Reshaping a nanobody interface with Arabidopsis D-aminoacyl-tRNA deacylase

The surface covered by this nanobody on GEK1, the D-aminoacyl-tRNA deacylase of Arabidopsis thaliana, consisted mostly of loops. It presented exposed backbone, several histidines and tyrosines, and scattered positive charges.

Target sequence: MVTLIVATTADPASINPAAALLAMPGWTAGPILPPDIKSFSNKQTRVIQHDRSIVKEDDLDLRWEEATGEVVDEVIFLSRHTAVSNRPALTVHPIGVLHLKDGESPPQGGKPGWAALPSTRIGPWFRLLKKMAEAHGLVPEFEITLEATHHGPITNKPTMFLEIGSTEEYWKRQDAAQVMALLMWEGLGLGGSEEVGKWKSETGKRKVLLGIGGGHYAPRHMDIALKDDIWVGHLLSGYSLPMEDPTQTKTTPGENYIGGNWRQSIKAAFEATKASFPGGEILAHLDHKSFKGWQKKAITEFLAEESINVGKPNDFT

Starting nanobody: EVQLVESGGGLVQPGGSLTLSCAASGFTFSDYALAWYRQAPGKKRELVAGISSGGSTVYMDSVKGRFTISRDNAKNSVYLQMNSLRAEDTAVYYCAAVEYTDESGYTYYDYWGQGTLVTVSS

Predicted complex (target, then binder):
């Protein structure tokens, strides 16, 4: 069973961290994936390098299994990040397309209403990345942050993105690329140390964060993710929780009168999180300040109806 | 608490002008792009104008040259100056905020205001 790391030559924030990782000891050439994707092997890690859009090359986990017979455990994507503020950042996030309805075409891959299995490493590697970035002098120039769940490609195994942002100047930064390579080197235990962030069946009863609400960079959920031993599943920003204002809509009393896709988004994110963390205790954390009273009430009632436990910050111990 | 509060709506005659304001709180305003949307009765909500964190603007075709979006980061406010108003500009106008736009230009709005009504009639 292997970890599949995916890079694209079309993106310096993707290929530069991959090149930095491949410059470390122990890599050998691997098979060529059809049609012409190069691969490299080191212990239980596989790196592939394609030349297309990182978010639109679907099913690379299944394609690896078909071509090699090796079972993929997880997929890690290396990518650039863009931001409205253009500030430099190093980011970690799960993927999914929860803001679009059936029939809409997602311009950044995936499929509407879908949430990938989140990598179990998101929380532990976010903390490790922050520590490494600080130790290598990238802070405060680079913000080290989670991102809410968004975009593709389609995957079938636990998935995360590691990104360098937010402009071409910073996508090309070799010191940032080196820190991302060190994160993968240490996190996967390639240097001989114990790997970081692997979920084991005996790990059960560990707290798993399901983030509900807030902005794209998950500021209130990030406070929880910084605590020791906290695992991170999906993080739903406000854009993944479309809710129709009840003062704008008359509905029949008593049932689901608050429209929008917010129920489906929460359910998809919860089920994908549950699947990645067998035996884990999933706690939904609401960014209360990002919701109006009617939204908070509706979400809280839905979570109770679905038997999804709510966690306050102190419940994450 | 995150809030986007629109004001400045009202009744105006065709050819008249209004200035809409949106006061924001509860997030770092300078990190966000802001937009005005409108929704007329029985119609879908549509983008009117947007302004990036750096001040770049976009407009729907029917309002270009008549409407101007601006922002004041010191006051955490975004404005829509509406000139040469027409009957078809009648709608509820909503302020929205976003900190992430993908490379295709798709905008991931995190927060919305409750709206302010603009009525253009003689």
């Amino acid at each position: 069973m292997v970890t599949l790391i995916v890079a694209t030559t079309a993106d310096p924030a993707s290929i530069n961290p991959a090149a930095a990782l491949l410059a470390m000891p122990g890599w050998t050439a691997g098979p060529i994936l059809p049609p012409d994707i190069k691969s490299f092997s080191n212990k239980q890690t596989r790196v592939i390098q394609h030349d297309r859009s990182i978010v639109k090359e679907d099913d690379l986990d299944l394609r690896w299994e078909e071509a090699t017979g090796e079972v993929v455990d997880e997929v890690i994507f290396l990518s650039r990040h863009t931001a409205v503020s253009n500030r430099p950042a190093l980011t970690v996030h799960p993927i999914g397309v929860l803001h679009l309805k059936d029939g809409e075409s997602p311009p950044q891959g995936g499929k509407p209403g879908w949430a990938a299995l989140p990598s179990t490493r998101i929380g532990p590697w976010f903390r490790l990345l922050k520590k490494m970035a600080e130790a290598h002098g990238l802070v405060p120039e680079f913000e080290i942050t989670l991102e809410a769940t968004h975009h593709g490609p389609i995957t079938n195994k636990p998935t995360m993105f590691l990104e360098i942002g937010s402009t071409e100047e910073y996508w090309k930064r070799q010191d940032a690329a080196q820190v991302m390579a060190l994160l993968m080197w240490e996190g996967l235990g390639l240097g001989g140390s114990e790997e970081v962030g692997k979920w084991k069946s005996e790990t059960g009863k560990r707290k798993v964060l399901l983030g509900i609400g807030g902005g794209h960079y998950a500021p209130r959920h990030m406070d929880i993710a910084l605590k020791d031993d906290i695992w991170v599943g999906h993080l739903l920003s406000g854009y993944s929780l479309p809710m129709e204002d009840p003062t704008q809509t008359k509905t029949t009393p008593g049932e689901n009168y608050i429209g929008g896709n917010w129920r489906q988004s929460i359910k998809a994110a919860f089920e994908a999180t549950k699947a990645s963390f067998p035996g884990g205790e999933i706690l939904a954390h609401l960014d209360h300040k990002s919701f109006k009273g009617w939204q908070k009430k509706a979400i809280t009632e839905f979570l109770a109806e679905e038997s999804i436990n709510v966690g306050k910050p102190n419940d994450f111990t | 608490e995150v809030q986007l509060v629109e004001s400045g709506g009202g009744l105006v005659q065709p050819g008249g002008s209004l200035t809409l304001s949106c006061a924001a709180s509860g997030f770092t305003f300078s990190d966000y792009a802001l937009a005005w949307y409108r929704q007329a009765p029985g119609k879908k909500r549509e983008l009117v104008a947007g302004i990036s964190s750096g001040g770049s603007t976009v407009y729907m075709d029917s309002v270009k040259g008549r409407f101007t979006i601006s922002r004041d980061n010191a006051k955490n406010s975004v404005y829509l100056q509406m000139n040469s108003l027409r009957a078809e500009d009648t709608a509820v106008y909503y302020c929205a905020a976003v900190e992430y736009t993908d490379e295709s230009g798709y905008t991931y709005y995190d927060y919305w205001g409750q709206g302010t009504l603009v009525t253009v009639s003689s």

All structures and statements about binding here are computed predictions, and none was tested by experiment. Residues are numbered sequentially along each chain, not by an antibody scheme. Each variant was built from and compared with the reference, the best design up to that point.

1. Y109F was predicted to leave binding about the same. Tyr109, in the binder's third hypervariable loop (CDR3), only grazed target Gly238 and Tyr239, and phenylalanine still grazed the latter. The hydroxyl apparently contributed little, and the starting design remained the reference.

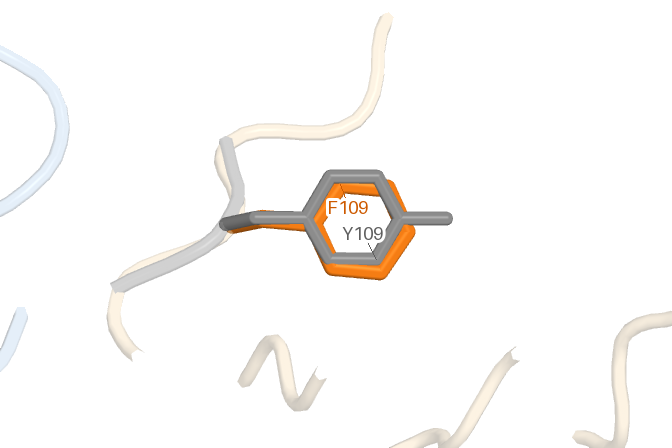
Y109F is shown with the old side chain gray and the new one orange; target residues, blue elsewhere, are too distant to be drawn. The close-ups each come from a single predicted structure, whose polar contacts are dashed; the text counts only contacts that most of the models share.

2. E99L, in CDR3, was predicted to boost binding and was carried forward. Leucine kept the backbone hydrogen bond with target Val84 and the packing against Tyr217, but lost glutamate's contacts with target His216. A nonpolar side chain could suit the neighboring aromatic ring, although contacts also shifted elsewhere, with binder Asp110 settling against target His216 and binder Tyr111 against target Gly215.

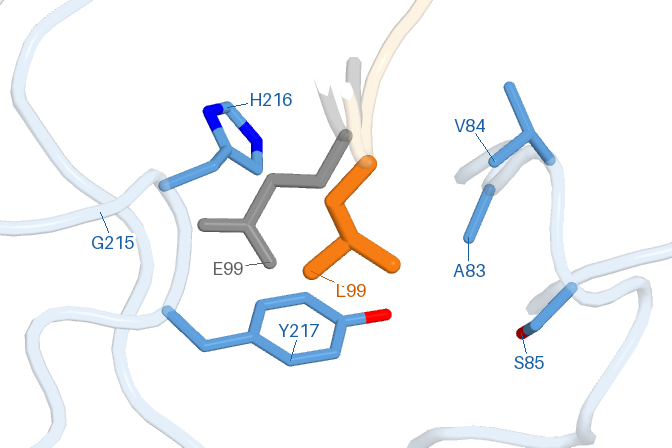
E99L is shown with target Val84, His216 and Tyr217.

3. D31E/Y100H/E103T/Y106S greatly diminished predicted binding and was discarded. In the reference, binder Asp31 (CDR1) and Glu103 (CDR3) formed salt bridges with target Arg87 and Arg80, respectively. Binder Tyr100 lay against target His150 and His216, and binder Tyr106 against target His99. The variant could not be placed reliably, so no single change could be blamed.

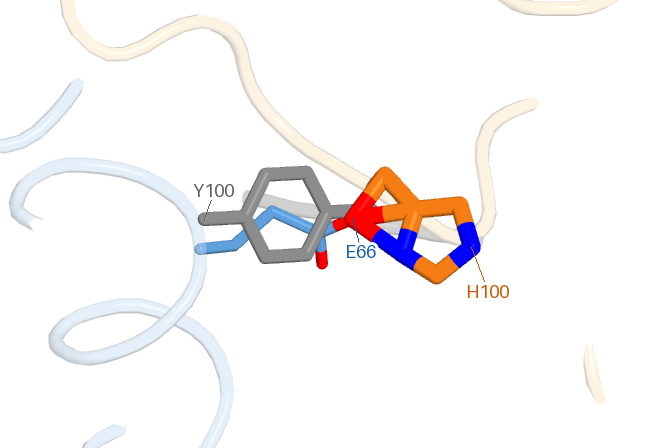
Y100H is shown near target Glu66, with the old binder laid onto the new pose.

4. V98T/L99E/T101V, all in CDR3, made little difference to predicted binding and was not kept. Val101 retained threonine's backbone hydrogen bond to target Thr82 and added packing along target Thr82, Ala83 and Val84. Binder positions 98 and 99 kept their contacts, while lost packing at binder Ser104, Tyr106 and Asp110 may have offset the gain.

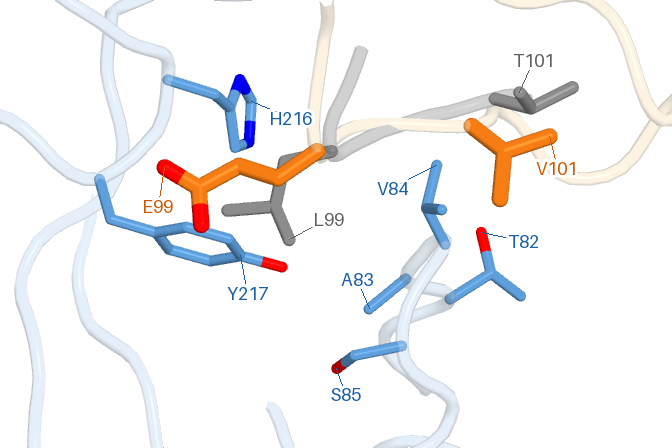
L99E and T101V are shown with target Thr82 through Ser85, His216 and Tyr217.

5. V98T/L99E/T101V/S104T gave a slight predicted boost to binding and became the reference. Val101 again rested on target Ala83 and Val84, a plausible nonpolar match. Only S104T distinguished this variant from the previous one, yet Thr104 merely brushed target Gln108, whereas serine in the outgoing reference had packed against target Pro107. These contacts did not explain the small gain.

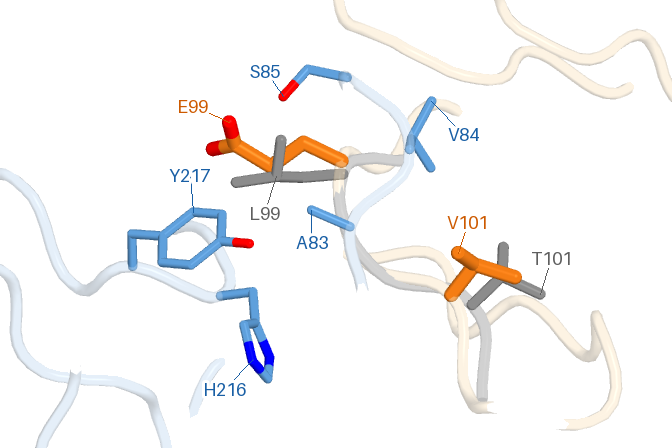
L99E and T101V are shown with target Ala83, Val84, His216 and Tyr217.

6. With T104S/Y109F, predicted binding held steady, and the reference stood. Ser104 gained a hydrogen bond to target Gln108, while Phe109 stayed at the margin of the interface. Elsewhere, binder Tyr100 lost its hydrogen bond to target His150.

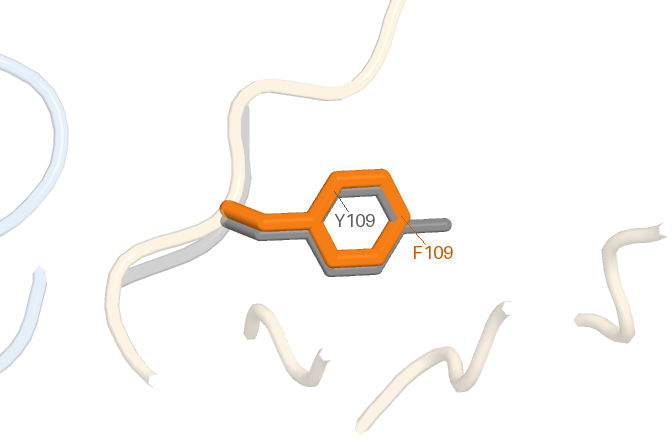
Y109F is shown with no target residue near enough to draw.

7. Y100R/V101I/T104S was predicted to diminish binding sharply and was rejected. Tyr100 had nestled among target His81, His150 and His216, hydrogen bonding to His150. Arginine lost that bond and the His81 contact, though it bonded to target Tyr239. Because the other two changes were tolerated in other variants, the likeliest cause was a flexible cation replacing an aromatic ring among the histidines.

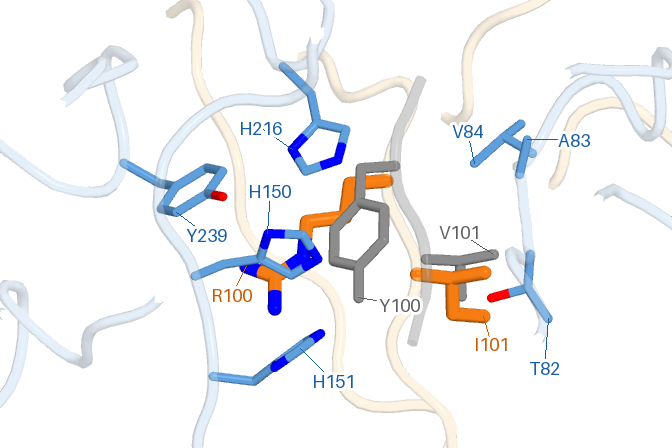
Y100R and V101I are shown with target Val84, His150, His216 and Tyr239.

8. V101I/E103R/T104S left predicted binding essentially level and was not adopted. Reversing the charge at binder position 103 broke the salt bridge to target Arg80 and put like charges together. However, arginine formed a salt bridge with target Glu163 and hydrogen bonds to target Ser79, His151 and the Arg80 backbone, which probably compensated. Ile101 covered much the same patch as valine, and Ser104 bonded to target Gln108.

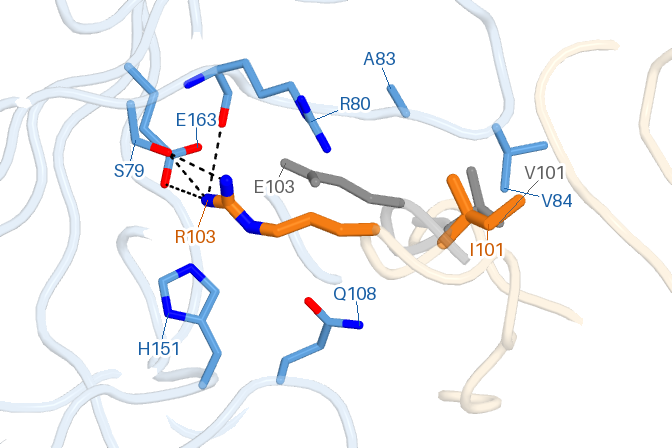
E103R and V101I are shown with target Ser79, Arg80, Val84, His151 and Glu163.

9. G26E/T104S was predicted to boost binding slightly, and both changes entered the reference. Ser104 hydrogen bonded to target Gln108, while Glu26, in CDR1, made no lasting contact. This sequence differed from variant 4 only by Glu26, suggesting an indirect benefit, perhaps a loose attraction to target Lys289.

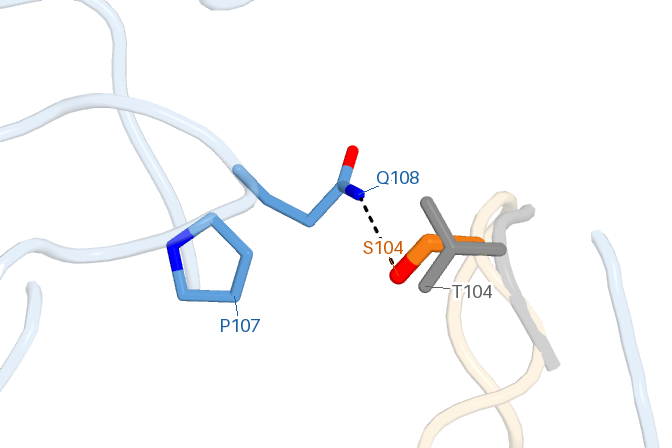
T104S is shown with target Pro107 and Gln108.

10. E26G/V101I/S104W diminished predicted binding and was set aside. Ile101 preserved valine's contacts, but Trp104 leaned on target Gln108 without serine's hydrogen bond. A bulky ring may have suited this polar spot less well, although removing binder Glu26 could also have contributed.

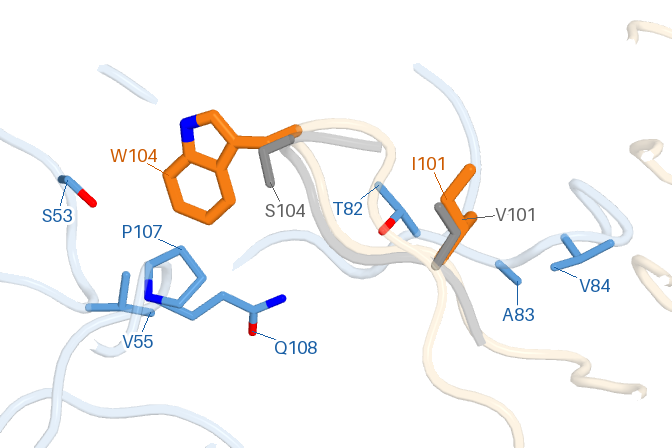
V101I and S104W are shown with target Thr82 through Val84, Pro107 and Gln108.

11. Y108F, in CDR3, had no appreciable effect on predicted binding, so tyrosine stayed. Either ring lay against target His99 and Tyr239, suggesting that the aromatic surface mattered more than the hydroxyl.

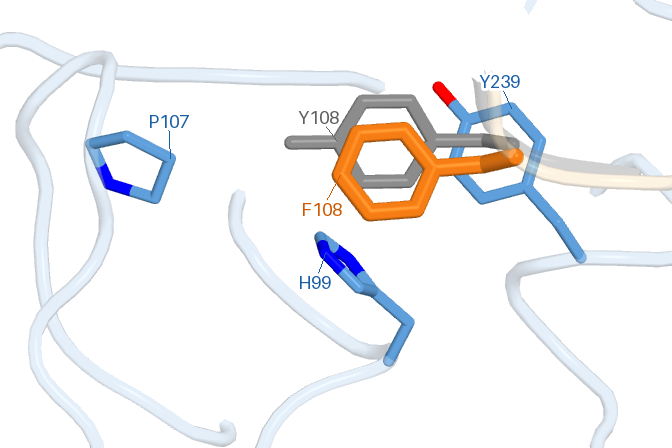
Y108F is shown with target His99, Pro107 and Tyr239.

12. For S53M/D110Y/Y111H, predicted binding was greatly diminished, and the reference was retained. In CDR2, Met53 lost serine's hydrogen bond to the target Val84 backbone. In CDR3, Tyr110 added packing but gave up aspartate's bonds to target Ser237 and the backbone of Gly238 and Tyr239. His111 kept none of tyrosine's contacts with target Gly214, Gly215 and Ser290. Extra bulk apparently could not replace these interactions, though the individual costs were not separated.

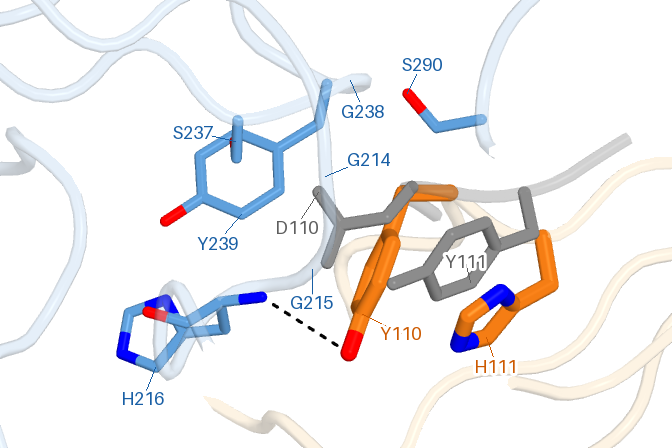
D110Y and Y111H are shown with target Gly214 through His216, Ser237 through Tyr239, and Ser290.

13. E26G/G50A/V101I was predicted to diminish binding and was dropped. Ile101 kept its backbone bond but packed against only target Val84. Neither binder position 26 nor position 50, in CDR2, made a steady contact before or after, so the contacts left the cause unclear.

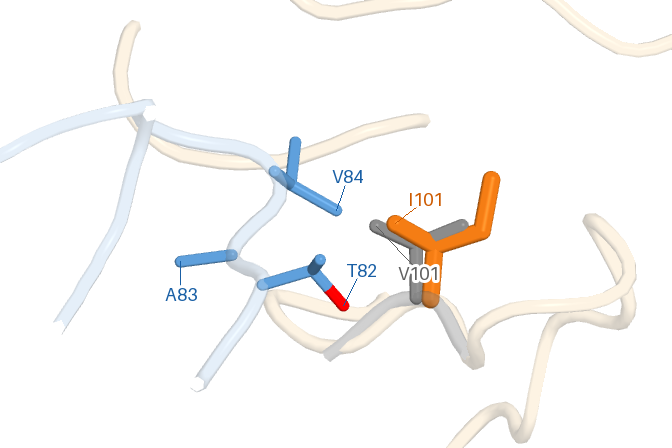
V101I is shown with target Thr82, Ala83 and Val84.

14. E26G/V101I/T107I roughly matched the reference in predicted binding and did not replace it. Binder position 107, in CDR3, made no persistent contact, and Ile101 showed the same narrowed packing as in variant 13. The comparison suggested that G50A had been costly there, or that T107I compensated here.

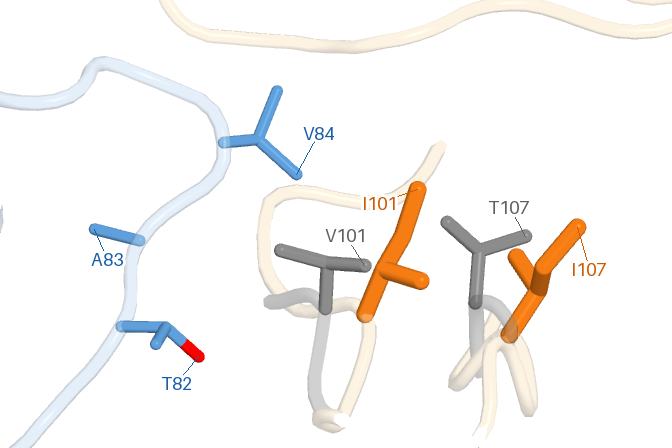
V101I and T107I are shown with target Thr82, Ala83 and Val84.

The best design was variant 9, which differed from the start by G26E/V98T/T101V, the interim changes at positions 99 and 104 having been reversed. Its interface was modelled with confidence, and its predicted binding was far better than that of the starting nanobody.

Final nanobody: EVQLVESGGGLVQPGGSLTLSCAASEFTFSDYALAWYRQAPGKKRELVAGISSGGSTVYMDSVKGRFTISRDNAKNSVYLQMNSLRAEDTAVYYCAATEYVDESGYTYYDYWGQGTLVTVSS

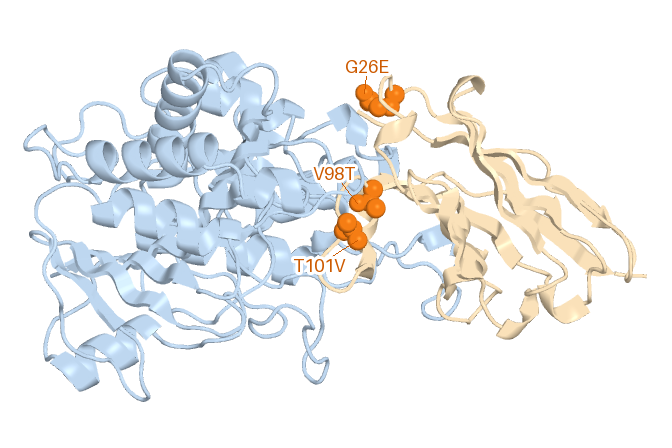
The final complex is shown with the target pale blue, the binder pale orange and the side chains changed by G26E/V98T/T101V as orange spheres.

Overall, the predictions favored an interface carried by CDR3. They favored tyrosine at binder position 100 among the target histidines, valine at 101 along target Thr82 through Val84, and an aromatic ring at 108. Binder Asp110 and Tyr111 supplied hydrogen bonds to exposed target backbone, as did Ser53 from CDR2, while binder Asp31 paired with target Arg87.

Binder position 99 bonded through its backbone with either glutamate or leucine, and position 103 accepted glutamate or arginine, each with its own salt-bridge partner. A small hydroxyl-bearing residue was preferred at 104 and, more tentatively, glutamate at 26. The changes to avoid, all tested only in combination, were replacements of binder Tyr100, tryptophan at 104, joint loss of the hydrogen-bonding side chains at 53, 110 and 111, and possibly alanine at 50.